Client: The target is a LuxR family transcriptional regulator from the Rhizobium/Agrobacterium group.

Target sequence: MQSRFRPAAAGVCPPTLDESETICLRLTANGKGLLDIAAALDVPVPHAEVILLRAEEKLGANNRLHAVSLAMRYGILDSGATLKPE

Starting minibinder: PSLRELGEELARAYREEDFERVARVLRAIRRELEKKPDPGFKDPFAAKLLRIFVNYLINMYEHPETRAAYEREIRRNGPGLIQLVEIVAEN

The predicted pose of the binder on its target:
């Protein structure tokens, strides 16, 4: 499957996000804001924002809207078989 | 109001940096999007993205602790968000 941003990249290499970054993006996709995200990760709000910024950087996104768009295209927002509490 | 009209209102509120009016327009956009499922739009990907990001922004506006972050996201994402509304409204 081709990357929409780097069609010439060797193979299909979607970015690898850590668990916290993935959780933040999935919570965003469920309409949760920074306060809810911070609570879910048991971290302060500024820390949750740093995690989201790291996810944006790893995705190569220009802003948060772009990051969510890329996460949708890469299938990152399709959580597997596990449904977790908010 | 139609999504097209709401997109125009969003652009005006964004240019004026009227963040409270932006939030009111976002709520109206959400209400319009709820009238049909994502596959009912000509561009279902754009409709889904708009629904997600609108809900995210409204949530951040609703909590005083994240109001400053809300305003930063509006400044950073405003032009892209306005364009996204225009894309979805073309359905």
């Amino acid at each position: 499957m081709q990357s929409r941003f780097r069609p010439a990249a060797a193979g299909v290499c979607p970015p690898t996000l850590d668990e916290s970054e993935t959780i933040c993006l999935r919570l965003t996709a469920n309409g949760k804001g920074l306060l809810d995200i911070a609570a879910a990760l048991d971290v302060p709000v500024p820390h949750a924002e740093v995690i989201l910024l790291r996810a944006e950087e790893k995705l190569g996104a220009n802003n948060r809207l772009h990051a969510v768009s890329l996460a949708m295209r890469y299938g990152i927002l399709d959580s597997g078989a596990t449904l977790k509490p908010e | 109001p139609s999504l097209r009209e709401l997109g125009e209102e969003l652009a005006r509120a964004y240019r004026e940096e009227d963040f409270e009016r932006v939030a009111r327009v976002l709520r109206a956009i959400r209400r319009e999007l709820e009238k049909k499922p994502d596959p009912g739009f000509k561009d279902p990907f754009a409709a889904k993205l708009l629904r997600i990001f609108v809900n995210y922004l409204i949530n951040m506006y609703e909590h005083p602790e994240t109001r400053a972050a809300y305003e930063r996201e509006i400044r950073r994402n405003g032009p892209g968000l306005i364009q996204l509304v225009e894309i979805v409204a073309e359905n």

Every structure here, and every gain, loss or tie, is computed rather than measured.

The first mutant changes binder Ala69 to Tyr and Glu73 to Tyr. What happens?

Consultant: Both sit in helix 4. Ala69 grazes target Leu34 and Glu49, while Glu73 lies near that same glutamate and forms a salt bridge with target Arg64. Predicted affinity is much lower, and no reliable complex emerges. Losing the bridge or crowding in aromatic rings could be responsible. The starting design remains the current lead.

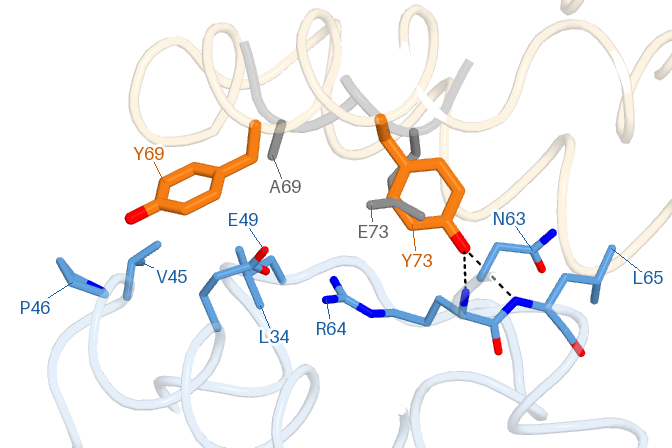
Ala69 to Tyr and Glu73 to Tyr, with old side chains gray, new ones orange, and target residues, including Leu34, Glu49 and Arg64, blue. In every panel, a dashed line is a polar contact in that particular model; some don't hold up in repeat predictions, and the text doesn't count them.

Client: What about binder Leu81 to Phe?

Consultant: This helix 4 leucine only brushes target Leu65. Computed binding goes down sharply, leaving the binder's placement uncertain. So light a contact hardly explains that, though the ring might disturb the binder's own packing.

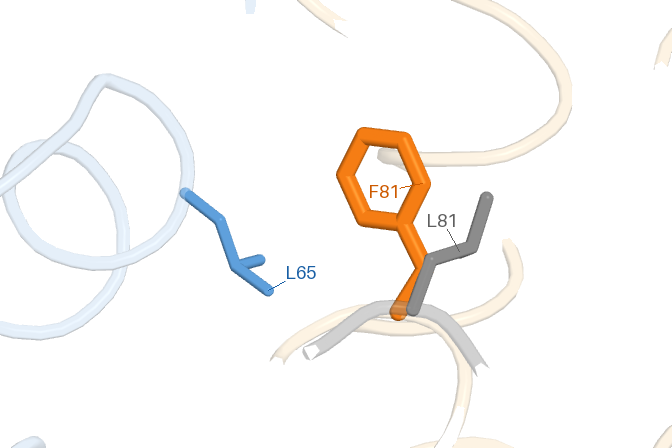
Leu81 to Phe beside target Leu65.

Client: Suppose the binder takes Phe45 to Tyr, Leu49 to Val and Arg76 to Pro.

Consultant: In helix 3, Phe45 rests on target Ser69, Met72 and Arg73, and Leu49 on target Leu65, Val68, Ser69 and Met72. Arg76, in helix 4, sits near the similarly charged target Arg64. The mutant comes out far behind in the prediction, with no dependable pose. Proline may break the helix and valine may leave a gap, but the mutations cannot be judged separately.

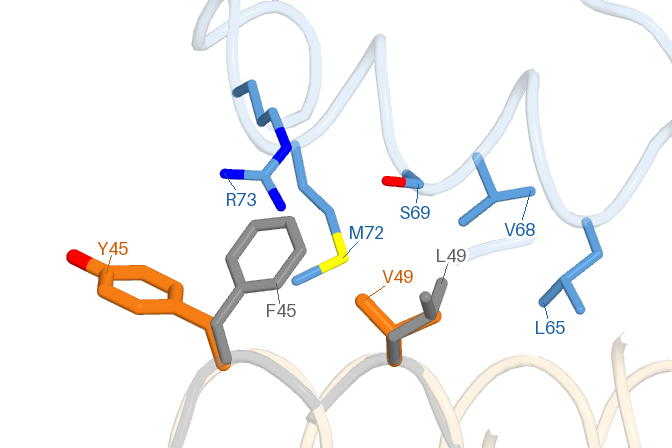
Leu49 to Val and Phe45 to Tyr, overlaid on the lead's pose, with target Leu65, Val68, Ser69, Met72 and Arg73.

Client: And binder Asn59 to Glu with Met60 to Trp?

Consultant: Asn59, in helix 3, hydrogen bonds to target Asp36 and the backbone of target Gly33. Its neighbor Met60 lies against target Gly33 and Leu34. The pair is predicted to be strongly deleterious, and its contacts are unresolved. Glutamate might repel that aspartate, or tryptophan might be too large.

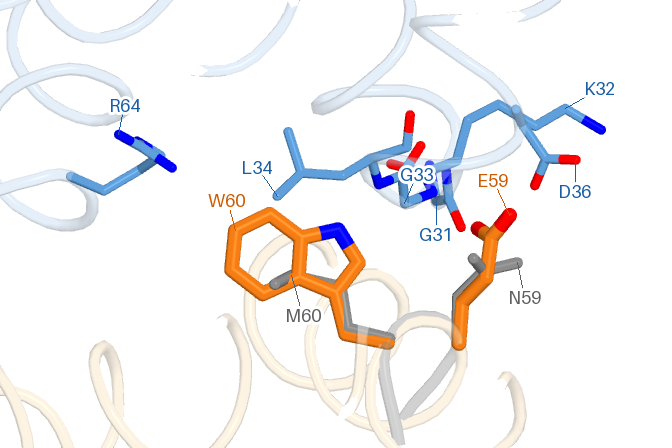
Asn59 to Glu and Met60 to Trp, overlaid on the lead's pose, near target Gly33, Leu34 and Asp36.

Client: How do binder Phe53 to Asn, Glu73 to Pro and Asn77 to Asp fare together?

Consultant: Phe53, in helix 3, leans on target Arg64 and Leu65. Binder Glu73 pairs with that arginine, and Asn77, in helix 4, hydrogen bonds to the backbone of both target residues. Predicted affinity is far lower, without a credible bound arrangement. Lost aromatic packing, a lost salt bridge and a proline within a helix are all plausible causes.

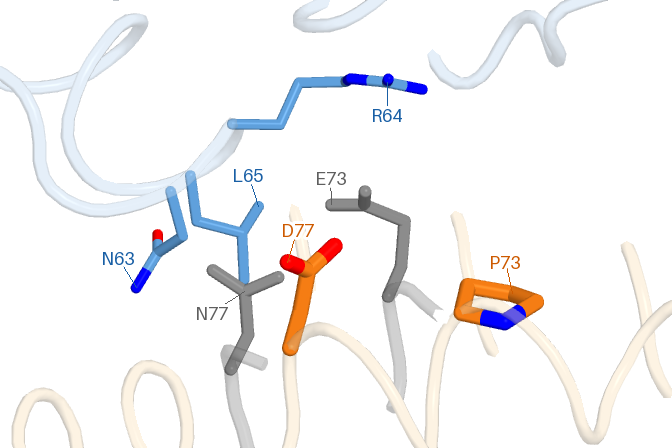
Asn77 to Asp and Glu73 to Pro beside target Asn63, Arg64 and Leu65.

Client: What does binder Leu81 to Ala do?

Consultant: It shortens the leucine that skims target Leu65. Computed binding goes down steeply, and the binder finds no clear position. Since larger and smaller replacements both suffer, leucine's particular shape may help hold the binding helices in place.

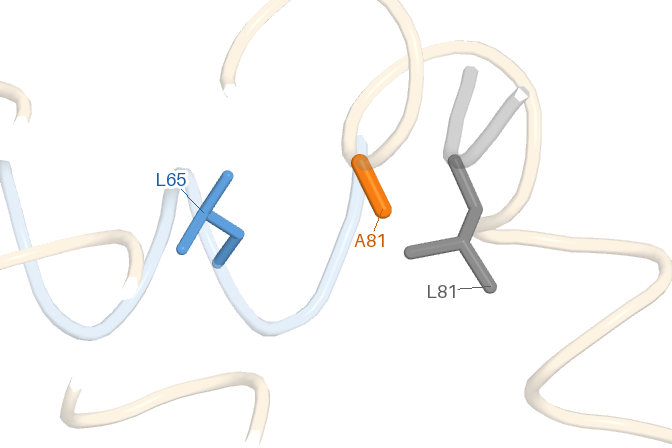
Leu81 to Ala next to target Leu65.

Client: And binder Leu49 to Met, alone?

Consultant: Leu49 nestles among target Leu65, Val68, Ser69 and Met72. The mutation is predicted to be highly deleterious, yielding no trustworthy complex. Methionine is also hydrophobic, so this patch probably selects for shape, preferring branched leucine to a longer, more flexible chain.

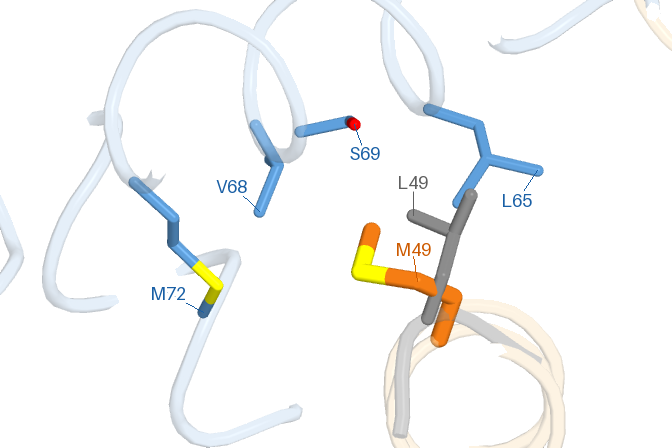
Leu49 to Met among target Leu65, Val68, Ser69 and Met72.

Client: What about binder Met60 to Arg?

Consultant: The methionine covers target Gly33 and Leu34. Arginine comes out well behind in the prediction, and its contacts cannot be assigned. A long, charged side chain presumably suits this patch of backbone and leucine poorly.

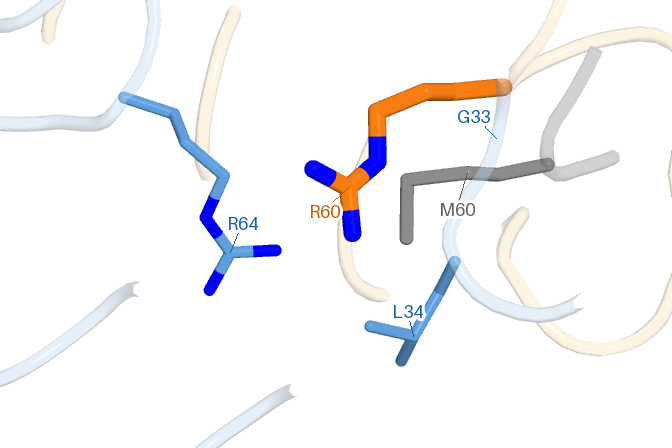
Met60 to Arg with target Gly33, Leu34 and Arg64.

Client: Next are binder Thr66 to Tyr, Arg76 to Lys and Asn77 to Asp.

Consultant: Thr66, in a loop, touches target Leu34 and Leu35. Arg76 is near target Arg64, and Asn77 sits against target Asn63 and Leu65. Predicted affinity is much lower, with no settled pose. Asp77 has appeared in another poor combination, which makes it a suspect, but neither mutant isolates it.

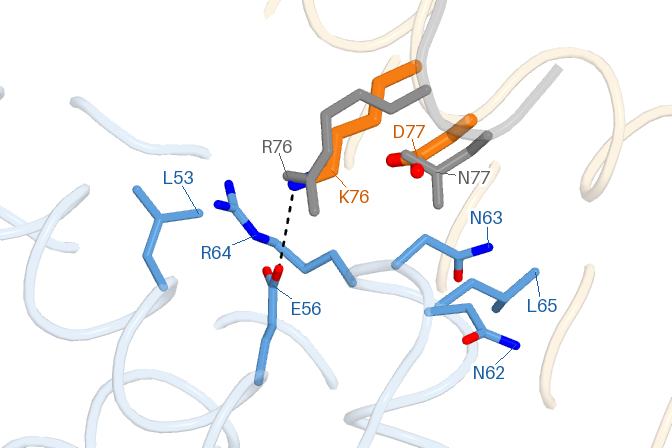
Arg76 to Lys and Asn77 to Asp near target Glu56, Asn63, Arg64 and Leu65.

Client: What if the binder gets Phe53 to Glu, Glu65 to Ser and Asn77 to Tyr?

Consultant: Phe53 and Asn77 both engage target Arg64 and Leu65, while the binder's loop residue Glu65 touches target Leu35. Computed binding goes down heavily, and the docking is too uncertain to read. Charge in place of a hydrophobic ring could contribute, as could a bulky tyrosine against the target backbone.

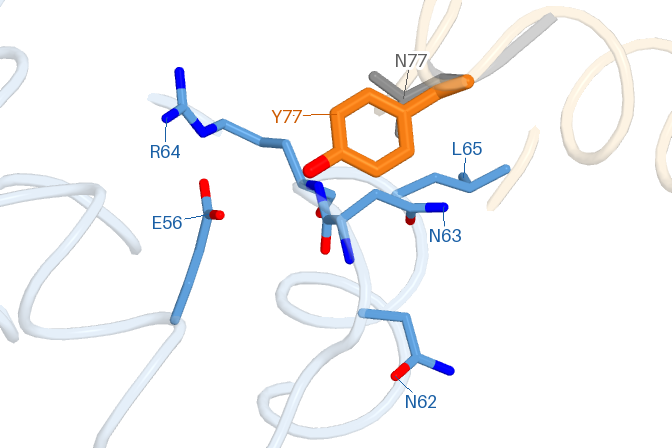
Asn77 to Tyr, overlaid on the lead's pose, by target Asn63, Arg64 and Leu65.

Client: How about binder Lys48 to Tyr?

Consultant: Lys48, in helix 3, lies along target Met72. Tyrosine is predicted to be severely deleterious, with no convincing bound structure. Perhaps lysine's flexible hydrocarbon stem fits against methionine where a rigid ring cannot.

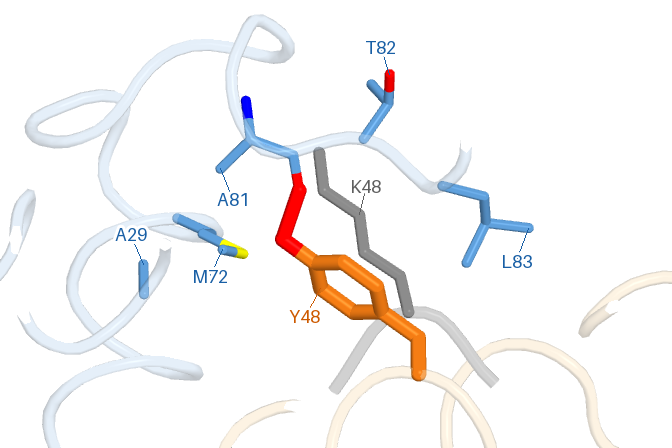
Lys48 to Tyr near target Ala29, Met72 and Leu83.

Client: And binder Leu49 to Phe, Asn55 to Asp and Arg72 to Lys?

Consultant: Leu49 fills the patch around target Val68, Asn55 in helix 3 grazes target Gly31, and Arg72 in helix 4 makes a salt bridge with target Glu49. This mutant lands far behind in the prediction and lacks a reliable pose. That fits a shape requirement at binder position 49, though the other mutations may share the blame. The current lead is still the starting design.

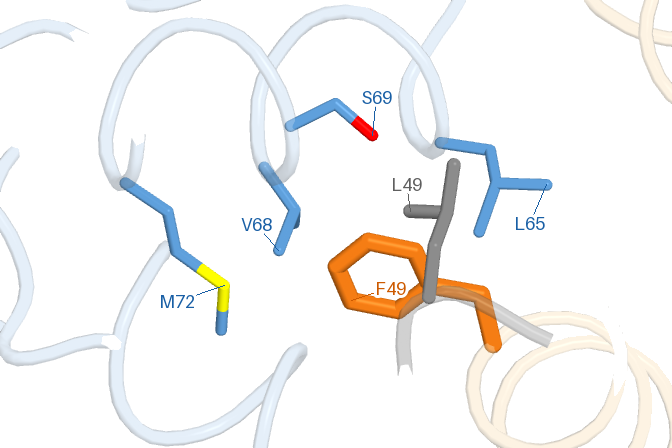
Leu49 to Phe among target Leu65, Val68, Ser69 and Met72.

Client: What comes of binder Arg27 to Leu with Arg76 to Lys?

Consultant: Arg27, in helix 2, has no persistent target contact, and Arg76 holds its positive charge near target Arg64. Predicted affinity is higher, so this becomes the current lead. Leu27 also stays off the target, Lys76 brushes target Leu53 and Asn63, and binder Ile87 now meets target Phe5. Reduced repulsion might help, but so might an effect of Leu27 within the binder.

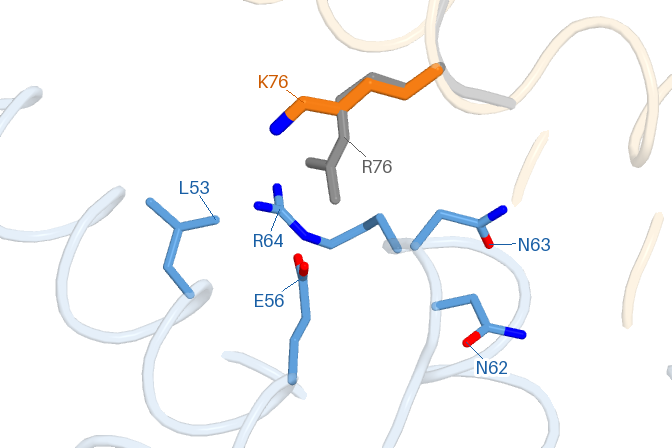
Arg76 to Lys with target Leu53, Glu56, Asn63 and Arg64.

Client: What about binder Pro39 to Glu?

Consultant: This loop proline makes no lasting contact with the target. The mutation is predicted to be neutral and is not kept. Glutamate makes none either, which probably explains the indifference.

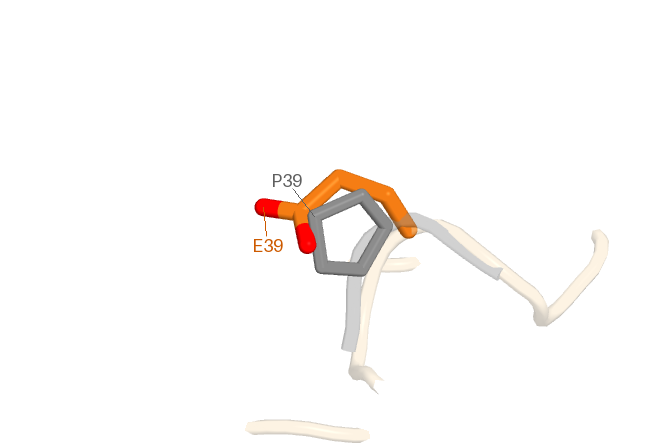
Pro39 to Glu, with no target residue close enough to draw.

Client: And binder Asn77 to Ser?

Consultant: Asn77 touches target Asn63 and Leu65 and hydrogen bonds to the backbone of target Arg64 and Leu65. Computed binding is essentially unchanged, so the current lead stands. Serine keeps only the Asn63 contact. Binder Glu73 gains a hydrogen bond to the target Arg64 backbone, although it also approaches the negative target Glu56. That new bond may compensate for those lost.

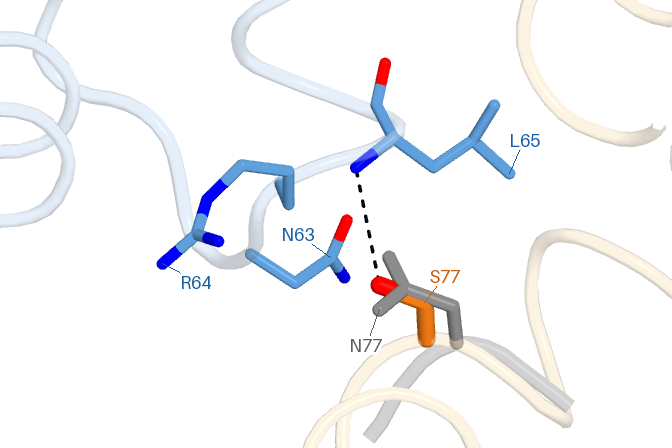
Asn77 to Ser beside target Asn63, Arg64 and Leu65.

Client: Suppose binder Lys76 to Arg, Asn77 to Ser and Gly80 to Asp come together.

Consultant: Lys76 lightly touches target Leu53 and Asn63, Asn77 has those backbone bonds, and Gly80, also in helix 4, skims target Arg4, Phe5 and Leu65. The mutant comes out ahead in the prediction and becomes the current lead.

The restored Arg76 forms a salt bridge with target Glu56, though it is again near target Arg64. Ser77 rests on target Asn63, and Asp80 hydrogen bonds to that asparagine while pairing with target Arg4. Binder Glu73 shifts its contacts as before. Serine alone is neutral, so the new charge pairs are a likely explanation, but no single mutation can take the credit.

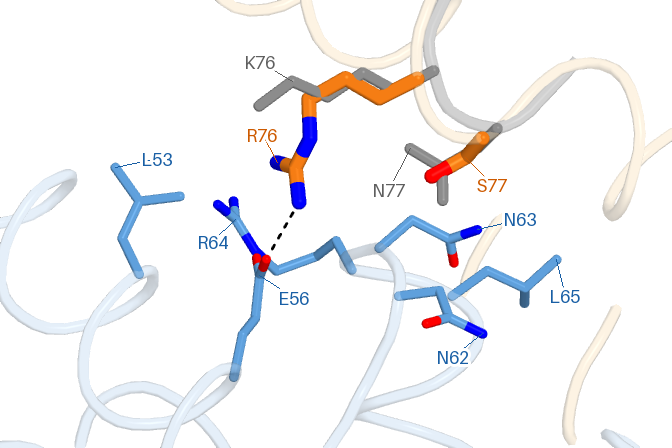
Lys76 to Arg and Asn77 to Ser near target Glu56, Asn63, Arg64 and Leu65.

Client: What does binder Phe53 to Glu do by itself?

Consultant: The ring lies against target Arg64 and Leu65. Without it, predicted affinity is far lower. Glutamate forms a salt bridge with that arginine and still touches the leucine, but binder Tyr56 loses its hydrogen bond to target Arg64, and binder Met60 leaves target Gly33. A charge pair apparently cannot replace the ring's broad nonpolar surface.

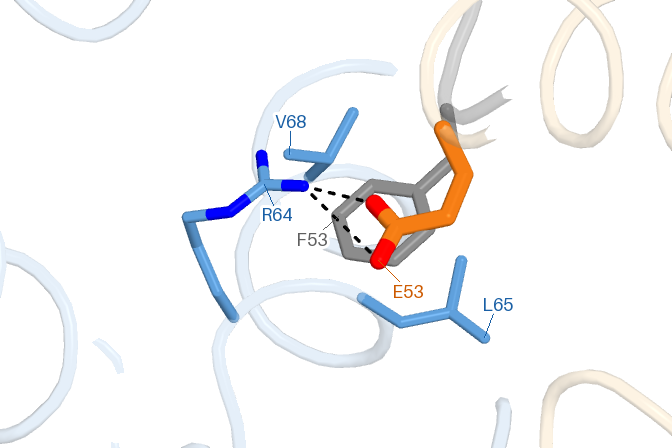
Phe53 to Glu with target Arg64, Leu65 and Val68.

Client: How about binder Asn59 to His with Leu84 to Met?

Consultant: Asn59 touches target Lys32 and hydrogen bonds to target Asp36 and the Gly33 backbone. Leu84, in helix 4, contacts target Phe5 and Leu65. Computed binding goes down a long way. Histidine touches Gly33 without those hydrogen bonds, Met84 retains only Phe5, and binder Met60 slips off target Gly33. Either the polar losses or the thinner hydrophobic cover could matter.

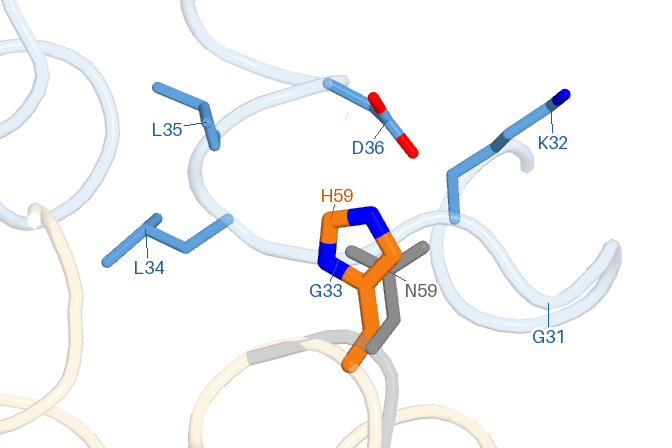
Asn59 to His near target Lys32, Gly33 and Asp36.

Client: And binder Met60 to Thr?

Consultant: In the current lead, Met60 still lies on target Gly33 and Leu34. Threonine is predicted to be beneficial and is kept. It touches Leu34 and hydrogen bonds to its backbone. Binder Tyr56 now reaches target Ile37, and binder Thr66 reaches target Val45. Binder Asn59 trades target Gly33 and Asp36 for a hydrogen bond to the target Gly31 backbone. A small polar residue may let the surfaces settle together, consistent with the poor predictions for arginine and the tryptophan-containing mutant.

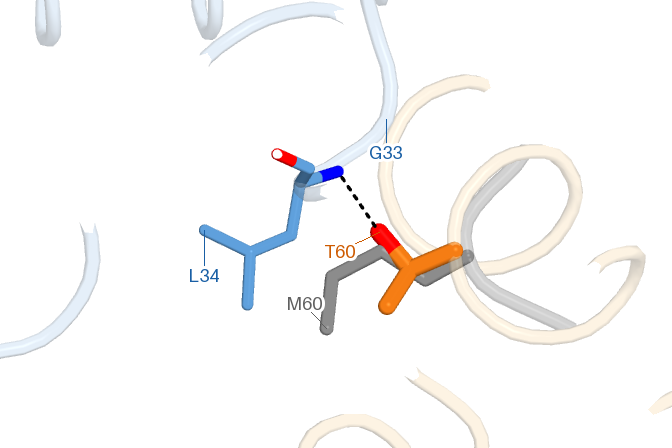
Met60 to Thr beside target Gly33 and Leu34.

Client: Which design is best overall?

Consultant: That one, which comes out far ahead of the start in the prediction and has a confidently modelled interface. It carries Arg27 to Leu, Met60 to Thr, Asn77 to Ser and Gly80 to Asp, with position 76 back at arginine.

Final sequence: PSLRELGEELARAYREEDFERVARVLLAIRRELEKKPDPGFKDPFAAKLLRIFVNYLINTYEHPETRAAYEREIRRSGPDLIQLVEIVAEN

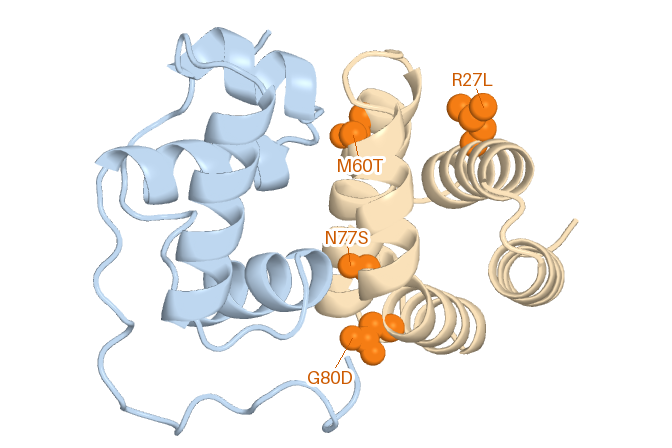
The whole final complex, with the target pale blue, the binder pale orange and side chains that differ from the start as orange spheres.

Client: So what does this target want from a binder?

Consultant: The predictions favor a closely fitted hydrophobic center. Binder Leu49, Phe53, Leu81 and Leu84 gather around target Leu65, while binder Phe45 and Lys48 cover target Met72. Single mutations support keeping Lys48, Leu49, Phe53 and Leu81.

Around that center, they favor complementary charges: binder Arg72 with target Glu49, binder Glu73 with target Arg64, binder Arg76 with target Glu56, and binder Asp80 with target Arg4, although none is tested alone. Binder Tyr56 adds packing and a hydrogen bond to target Arg64. At binder position 60 they prefer a small threonine that can bond to the target backbone, while position 77 accepts asparagine or serine.

They disfavor resizing the central leucines, putting charge at binder position 53, and placing tyrosine at 48 or arginine at 60. Prolines in helix 4 and aspartate or tyrosine at 77 also look risky, though that evidence comes only from combined mutations.